The surface this nanobody comes to cover is a patch of helix, strand and adjoining loops on a BRCT domain-containing protein from Enterococcus. All effects on binding described here, like the structures behind them, come from a structure prediction model and not from the bench.

The target sequence, possibly one domain of the protein: MNQKYLVFTGTLSTMTRKQAQALVVALGGESQTSVTKQTTHLVIGASRPTLFDESHSFKYQMVEKMKNDGQTIQCIDERAFLEGAITELQRRVRNL

The starting nanobody: QVQLVESGGGLVQPGGSLRLSCAASGFSVDVKYAAWFRQAPGKEREGVSWLTVEDGLKTYVDSVKDRFTISRHNANNTVYLQMNMLKPEDTAIYYCAAELDVPDSDGDVDTVYWGQGTQVTVSS

Folding the sequences together gives this model.
């Protein structure tokens, strides 16, 4: 996860947000609480209905506008986040 | 206990200006995001503008770009929406909203706080 700046929104089904943020750091990434110009990935968990639907959280809406303005930022789901973590762990096992 | 209170709505002629204020009270928690939403009669609520507090990143829906400005006053924790060149289609109830990244003691979801809304009417 080197060079990755991750922000979380919504609820992850497999772990708490604090655990996911700690996992990002343990794997060499940066965990952010806010979307900034440095953000590379928005991890989208499941959401309970708020006054927004799931596609309209503040973080999501800002990221969509940033993408439309030409910024390189990805929206990924929990599966893709976990697959990225698995890939990094597998790399570390190979290098033992 | 967080409460958001909007003010500054009213009746204005086309081309006029209004400044909406959103005052936050009951805070011991830093707001990460602030936003303005609006709901016109018979329409779904739509986002208008968003502000990231940390770096001041501002985002606008295209229909209000260059006419509306979101801002925040650090000293009193108040969020503003300056609305210029108002049009009849801007007529709506305007809501202030704030999003927190809630720590693990409160669960794993973003918590959104809403104001009660303030009416803006743009009419001749």

Numbering runs sequentially along each chain, without an antibody scheme. Each mutant is made from and compared with the parent, the best design so far.

Problem: What happens on changing the binder's tyrosine 33 to isoleucine in CDR1 and aspartate 55 to asparagine in CDR2?

Solution: The predicted effect is strongly positive, and this mutant becomes the parent. The starting design cannot be placed reliably, but now Ile33 rests against the target's Phe58, Lys59 and Met62, and Asn55 hydrogen-bonds to the target's Val35 backbone. Either edit could be responsible.

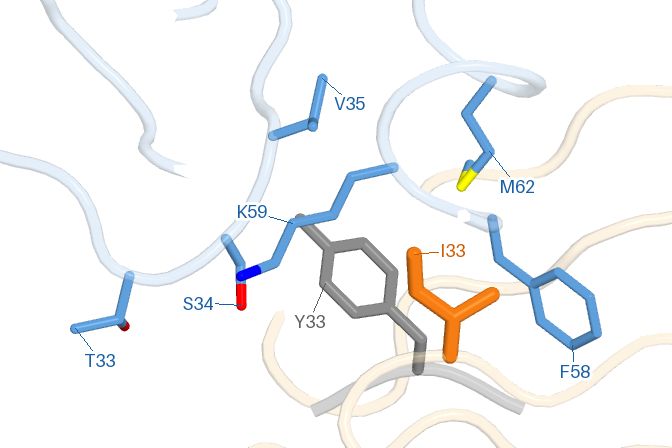
Tyrosine 33 to isoleucine, with the old side chain gray, the new one orange and target residues, including Phe58, Lys59 and Met62, blue. These views use one predicted model apiece and draw its polar contacts as dashes; the discussion ignores those that don't recur across predictions.

Problem: What about threonine 52 to valine in CDR2 with aspartate 108 to glutamate in CDR3?

Solution: The pair is computed to be favorable and is carried forward. Valine replaces a hydroxyl with a methyl and settles against the target's Met62, which threonine only grazed, plausibly a better nonpolar match. Position 108 loosens its contact with the target's Arg17.

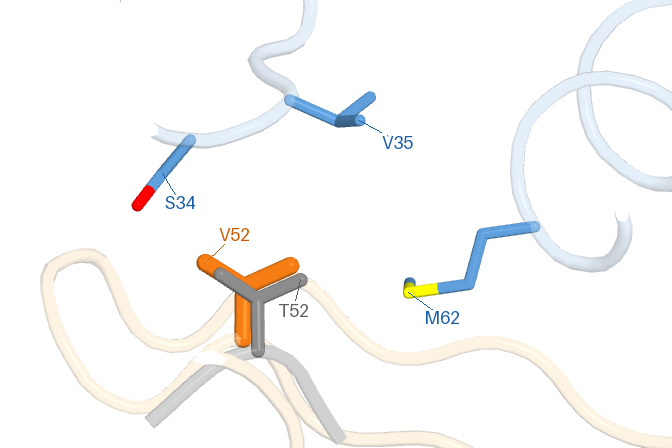
Threonine 52 to valine, beside target Ser34, Val35 and Met62.

Problem: How do leucine 57 to proline in CDR2 and alanine 98 to glycine in CDR3 fare?

Solution: They are predicted to be severely damaging, leaving no reliable pose. The parent's Leu57 touches the target's Val35, Thr36, Lys37, Met62 and Met66, while Ala98 only brushes target Phe58. Both edits could also disturb the backbone.

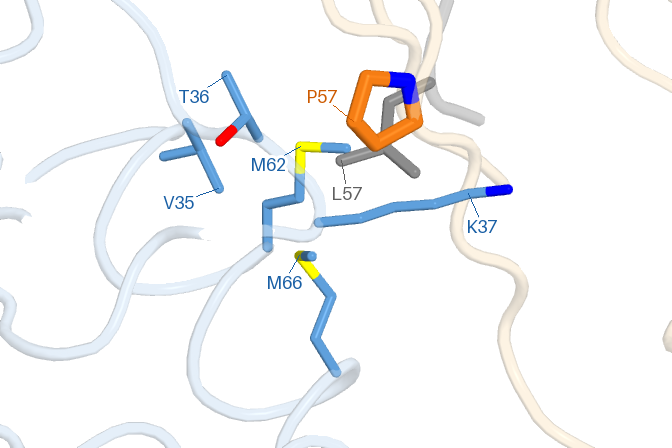
Leucine 57 to proline, near target Val35, Met62 and Met66.

Problem: What comes of asparagine 55 to aspartate, with aspartate 101 to glutamate and valine 112 to proline in CDR3?

Solution: The predicted effect is negative. Position 55 loses its hydrogen bond to target Val35, and the binder's Asp110 loses contacts with target Thr9 and Gly10. Glu101 keeps the salt bridges to target Arg17 and Lys59, and Pro112 still meets target Phe58.

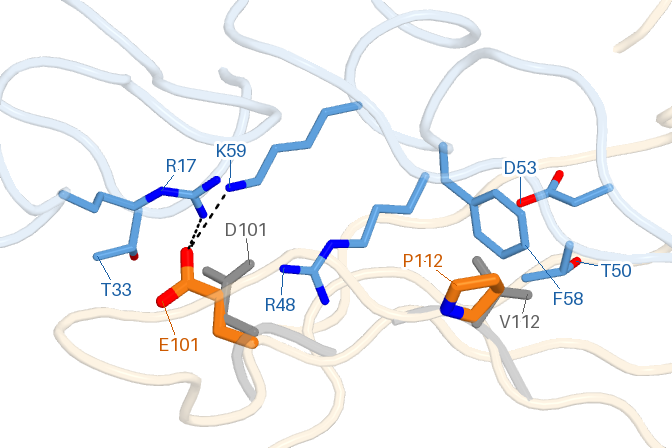
Aspartate 101 to glutamate and valine 112 to proline, with target Arg17, Phe58 and Lys59.

Problem: What do the CDR2 edits leucine 57 to tryptophan and lysine 58 to methionine do?

Solution: This mutant is computed to be highly unfavorable. Tryptophan keeps the target's Lys37, Met62 and Met66 but loses Val35 and Thr36, suggesting a poor fit. Binder position 58 gives up a marginal contact, and the binder's Trp50 and Thr59 leave target Lys65 and Met62, respectively.

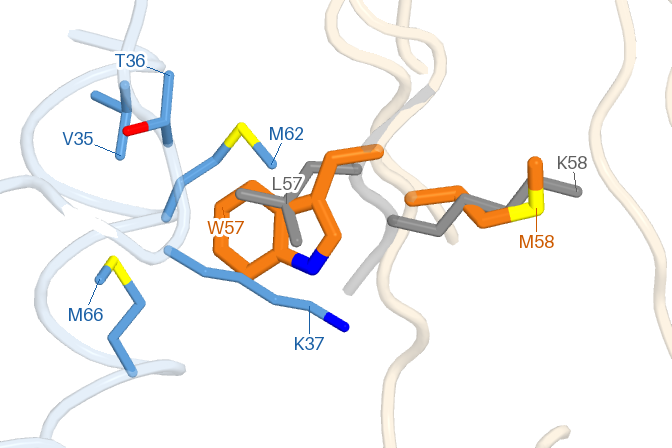
Leucine 57 to tryptophan and lysine 58 to methionine, near target Lys37, Met62 and Met66.

Problem: And lysine 32 to arginine in CDR1, with leucine 57 to aspartate?

Solution: These edits are predicted to be strongly deleterious. Arg32 leans on target Thr33, but the pose shifts, and Asp57 retains only target Lys37. A carboxylate probably suits the nearby valine and methionines poorly.

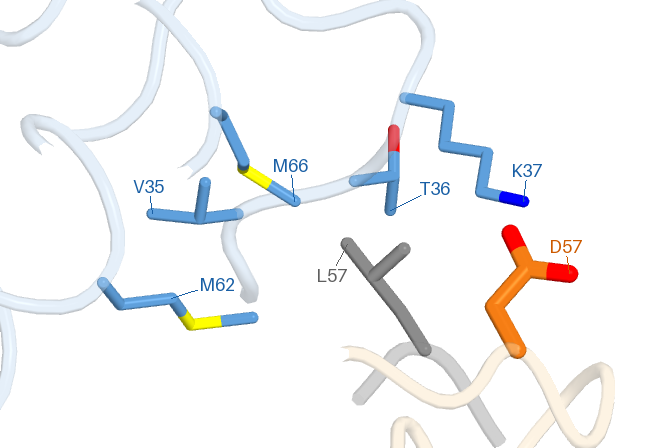
Leucine 57 to aspartate, with target Val35, Lys37 and Met62.

Problem: What follows from tryptophan 50 to leucine and valine 52 to threonine, both in CDR2?

Solution: The combination is computed to be unfavorable. Trp50 spans the target's Phe58, Gln61, Met62 and Lys65 and hydrogen-bonds to Gln61, whereas the smaller leucine reaches only Phe58. Thr52 merely grazes target Met62, which also loses the binder's Ile33 and Leu57.

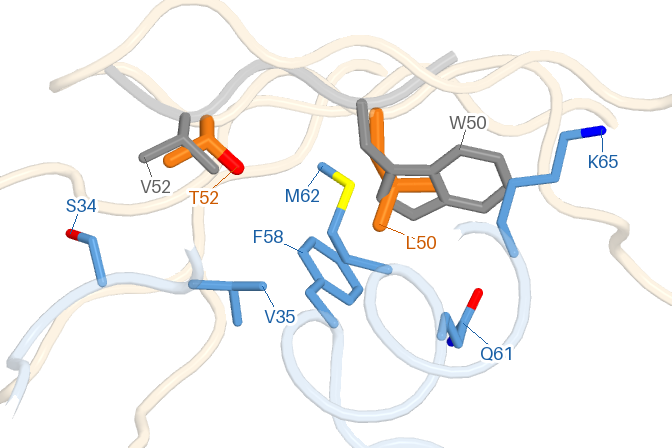
Tryptophan 50 to leucine and valine 52 to threonine, beside target Phe58, Gln61 and Met62.

Problem: How about isoleucine 33 to arginine, threonine 59 to serine in CDR2, and aspartate 101 to glycine?

Solution: The predicted effect is sharply negative, with no dependable placement. Arginine brings charge to a largely nonpolar spot, serine trims a side chain lying against target Met62 and Lys65, and glycine cannot form Asp101's salt bridges. Any of these could contribute.

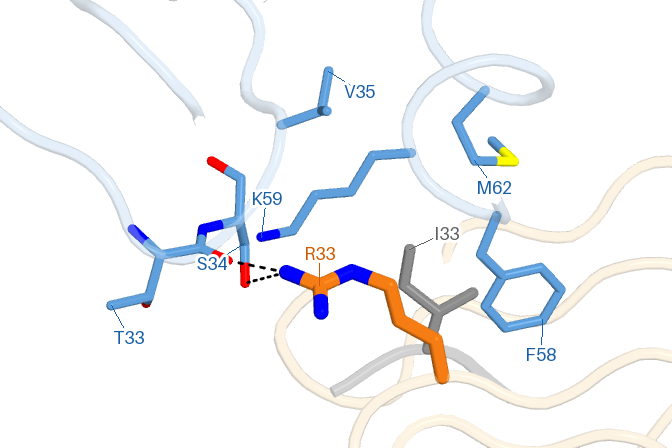
Isoleucine 33 to arginine, near target Phe58, Lys59 and Met62.

Problem: What if tryptophan 50 to isoleucine accompanies asparagine 55 to aspartate?

Solution: The mutant is predicted to be very damaging, and its pose is uncertain. Isoleucine lacks the broad ring that covers the target helix, and aspartate lacks the amide that probably donates the hydrogen bond to target Val35.

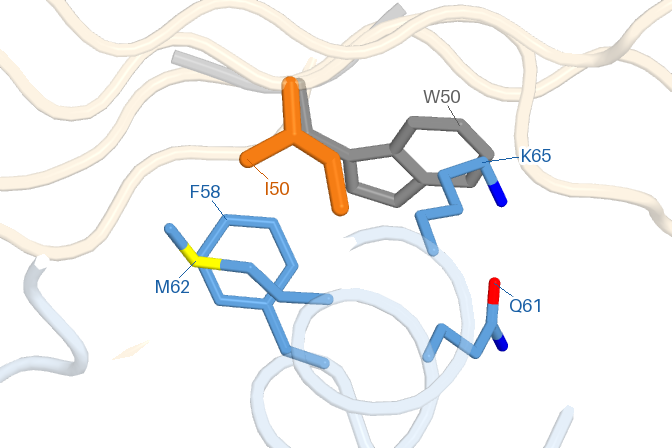
Tryptophan 50 to isoleucine, with target Phe58, Gln61, Met62 and Lys65.

Problem: Where do asparagine 55 to methionine, leucine 57 to glutamine and, in CDR3, aspartate 110 to tyrosine lead?

Solution: They are computed to be highly unfavorable, and no convincing complex emerges. The parent's Asp110 hydrogen-bonds to the target's Thr9 and Gly10 backbone and pairs with its Arg17 and Lys59. Tyrosine cannot supply that charge, though the CDR2 edits also replace interface side chains.

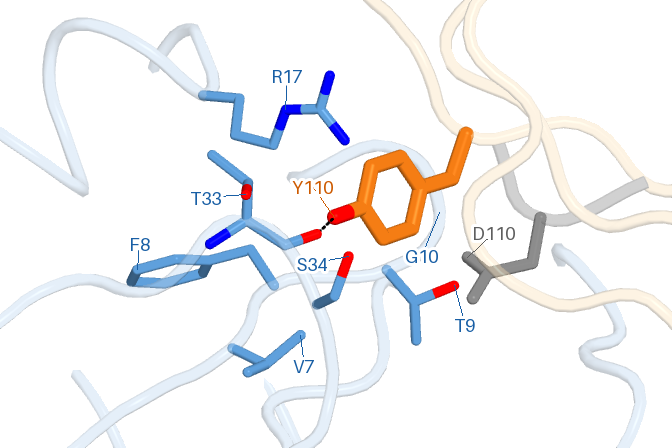
Aspartate 110 to tyrosine, beside target Thr9, Gly10 and Arg17.

Problem: What results from isoleucine 33 to valine with leucine 57 to aspartate?

Solution: A strongly negative effect is predicted. The shorter Val33 loses target Lys59, and Asp57 again holds only target Lys37. New salt bridges elsewhere apparently fail to offset the lost nonpolar contact.

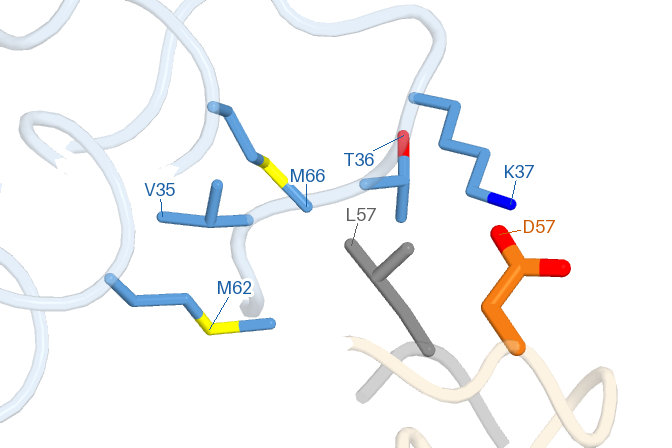
Leucine 57 to aspartate, near target Lys37, Met62 and Met66.

Problem: How do isoleucine 33 to tyrosine and valine 112 to threonine compare with the parent?

Solution: Together they are predicted to be deleterious. Tyr33 adds contacts with target Ser34 and Val35, including a backbone hydrogen bond. Thr112 stays on target Phe58, although the binder's Trp114 leaves it. The contacts do not clearly explain this result.

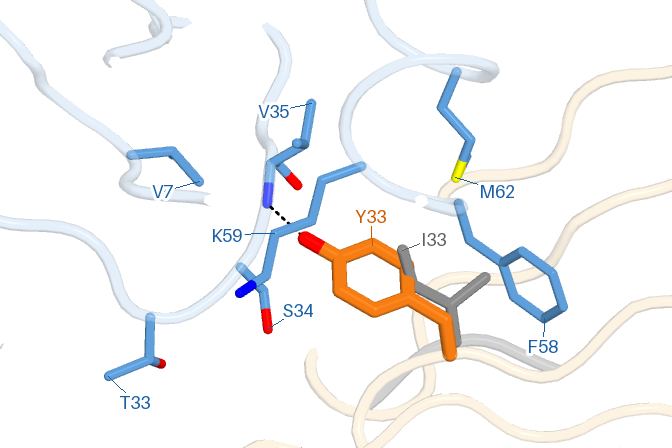
Isoleucine 33 to tyrosine, with target Ser34, Val35 and Phe58.

Problem: What about threonine 59 to methionine, with glutamate 99 to tyrosine in CDR3?

Solution: This pair is computed to be very unfavorable. Met59 additionally reaches target Met66, but Tyr99 loses glutamate's hydrogen bonds to the backbone of target Phe58 and Lys59, where a carboxylate likely caps the start of the helix. The binder's Asp110 also loses its salt bridge to that lysine.

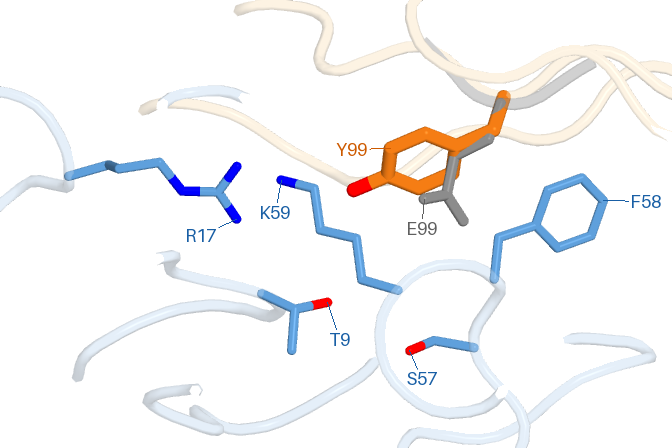
Glutamate 99 to tyrosine, beside target Ser57, Phe58 and Lys59.

Problem: What happens with alanine 34 to arginine in CDR1, plus glycine 107 to asparagine and valine 112 to isoleucine in CDR3?

Solution: The trio is predicted to be advantageous and gives the new parent. Unlike glycine, Asn107 touches target Thr16 and hydrogen-bonds to the target's Arg17 backbone. The longer Ile112 keeps target Phe58 and adds target Glu54, which gains a salt bridge from the binder's Arg45. Position 34 still makes no steady contact, and no edit can be credited alone.

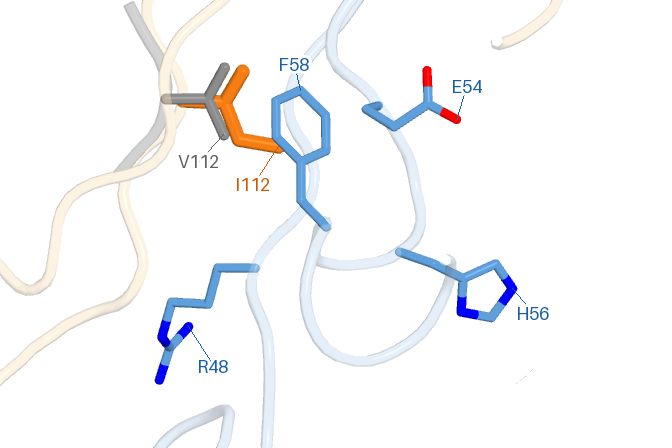
Valine 112 to isoleucine, near target Glu54 and Phe58.

Problem: How do leucine 57 to methionine and aspartate 101 to glutamine fare?

Solution: Their predicted effect is strongly negative. Although nonpolar, Met57 loses the target's Val35 and Met62. Uncharged Gln101 only skims target Arg17 and Lys59, where aspartate formed salt bridges.

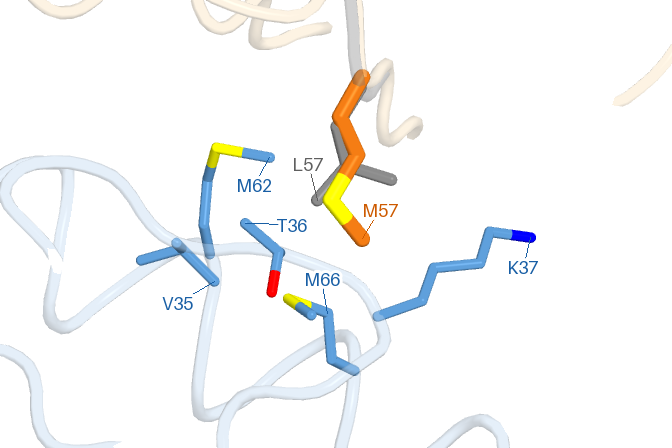
Leucine 57 to methionine, with target Val35, Met62 and Met66.

Problem: And leucine 57 to alanine with aspartate 110 to tryptophan?

Solution: The edits are predicted to be severely deleterious, with no trustworthy pose. Alanine is probably too short to bridge the target's loop and helix, and tryptophan puts uncharged bulk into a charged network.

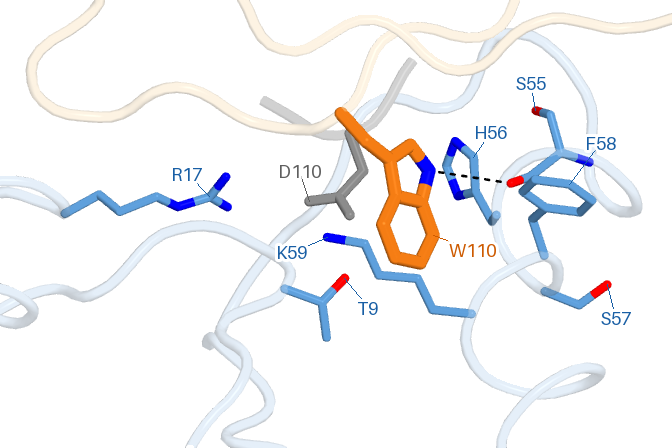
Aspartate 110 to tryptophan, beside target Thr9, Arg17 and Lys59.

Problem: What do isoleucine 33 to valine and tryptophan 50 to glutamine do?

Solution: This mutant is computed to be highly unfavorable and cannot be placed with confidence. Both edits shrink side chains that cover target Phe58 and Met62, plausibly leaving that surface exposed.

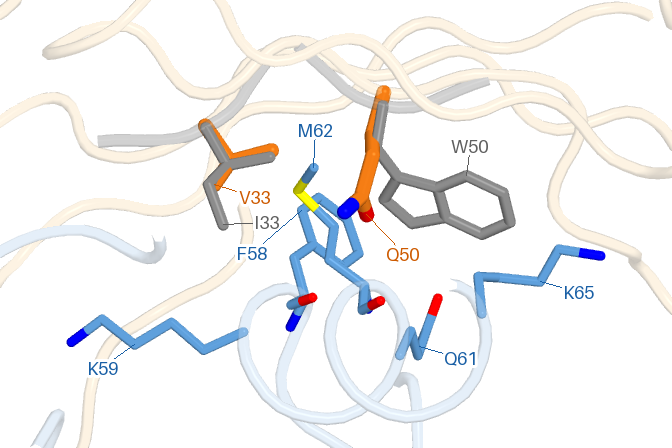
Tryptophan 50 to glutamine and isoleucine 33 to valine, overlaid on the parent's pose, with target Phe58, Gln61 and Met62.

Problem: What comes of isoleucine 33 to lysine with alanine 98 to proline?

Solution: The pair is predicted to be very damaging, and the pose is unresolved. Lysine would put a positive charge beside target Lys59 and its nonpolar neighbors, while proline may distort the base of CDR3.

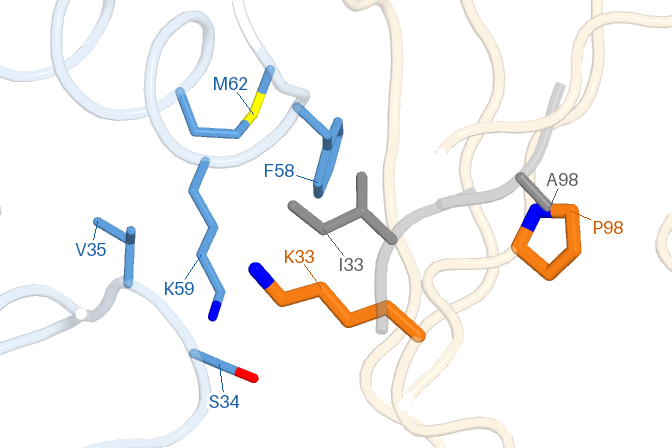
Isoleucine 33 to lysine and alanine 98 to proline, near target Phe58, Lys59 and Met62.

The best design carries Ile33, Arg34, Val52, Asn55, Asn107, Glu108 and Ile112, whose combined predicted effect relative to the start is strongly positive.

Its sequence: QVQLVESGGGLVQPGGSLRLSCAASGFSVDVKIRAWFRQAPGKEREGVSWLVVENGLKTYVDSVKDRFTISRHNANNTVYLQMNMLKPEDTAIYYCAAELDVPDSDNEVDTIYWGQGTQVTVSS

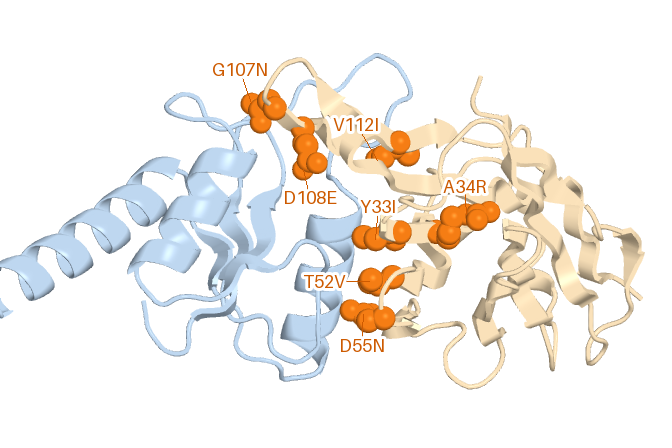
The final complex, with the target pale blue, the binder pale orange and side chains that differ from the start as orange spheres.

The predictions favor a well-fitted nonpolar cover over the target's Phe58, Met62 and Met66, built from the binder's Ile33, Trp50, Val52, Leu57 and Ile112, with help from framework Phe37 and Trp114. Shape seems to matter too: every mutant replacing Trp50 or Leu57 fares worse, even with another nonpolar residue, though each carries other edits.

Around that cover, they favor acidic side chains at binder positions 101 and 110, facing target Arg17 and Lys59, and backbone hydrogen bonds from the binder's Asn55, Glu99 and Asn107. They argue against charge at binder positions 33 and 57, smaller side chains at 50, and aromatic rings in place of the carboxylates at 99 and 110.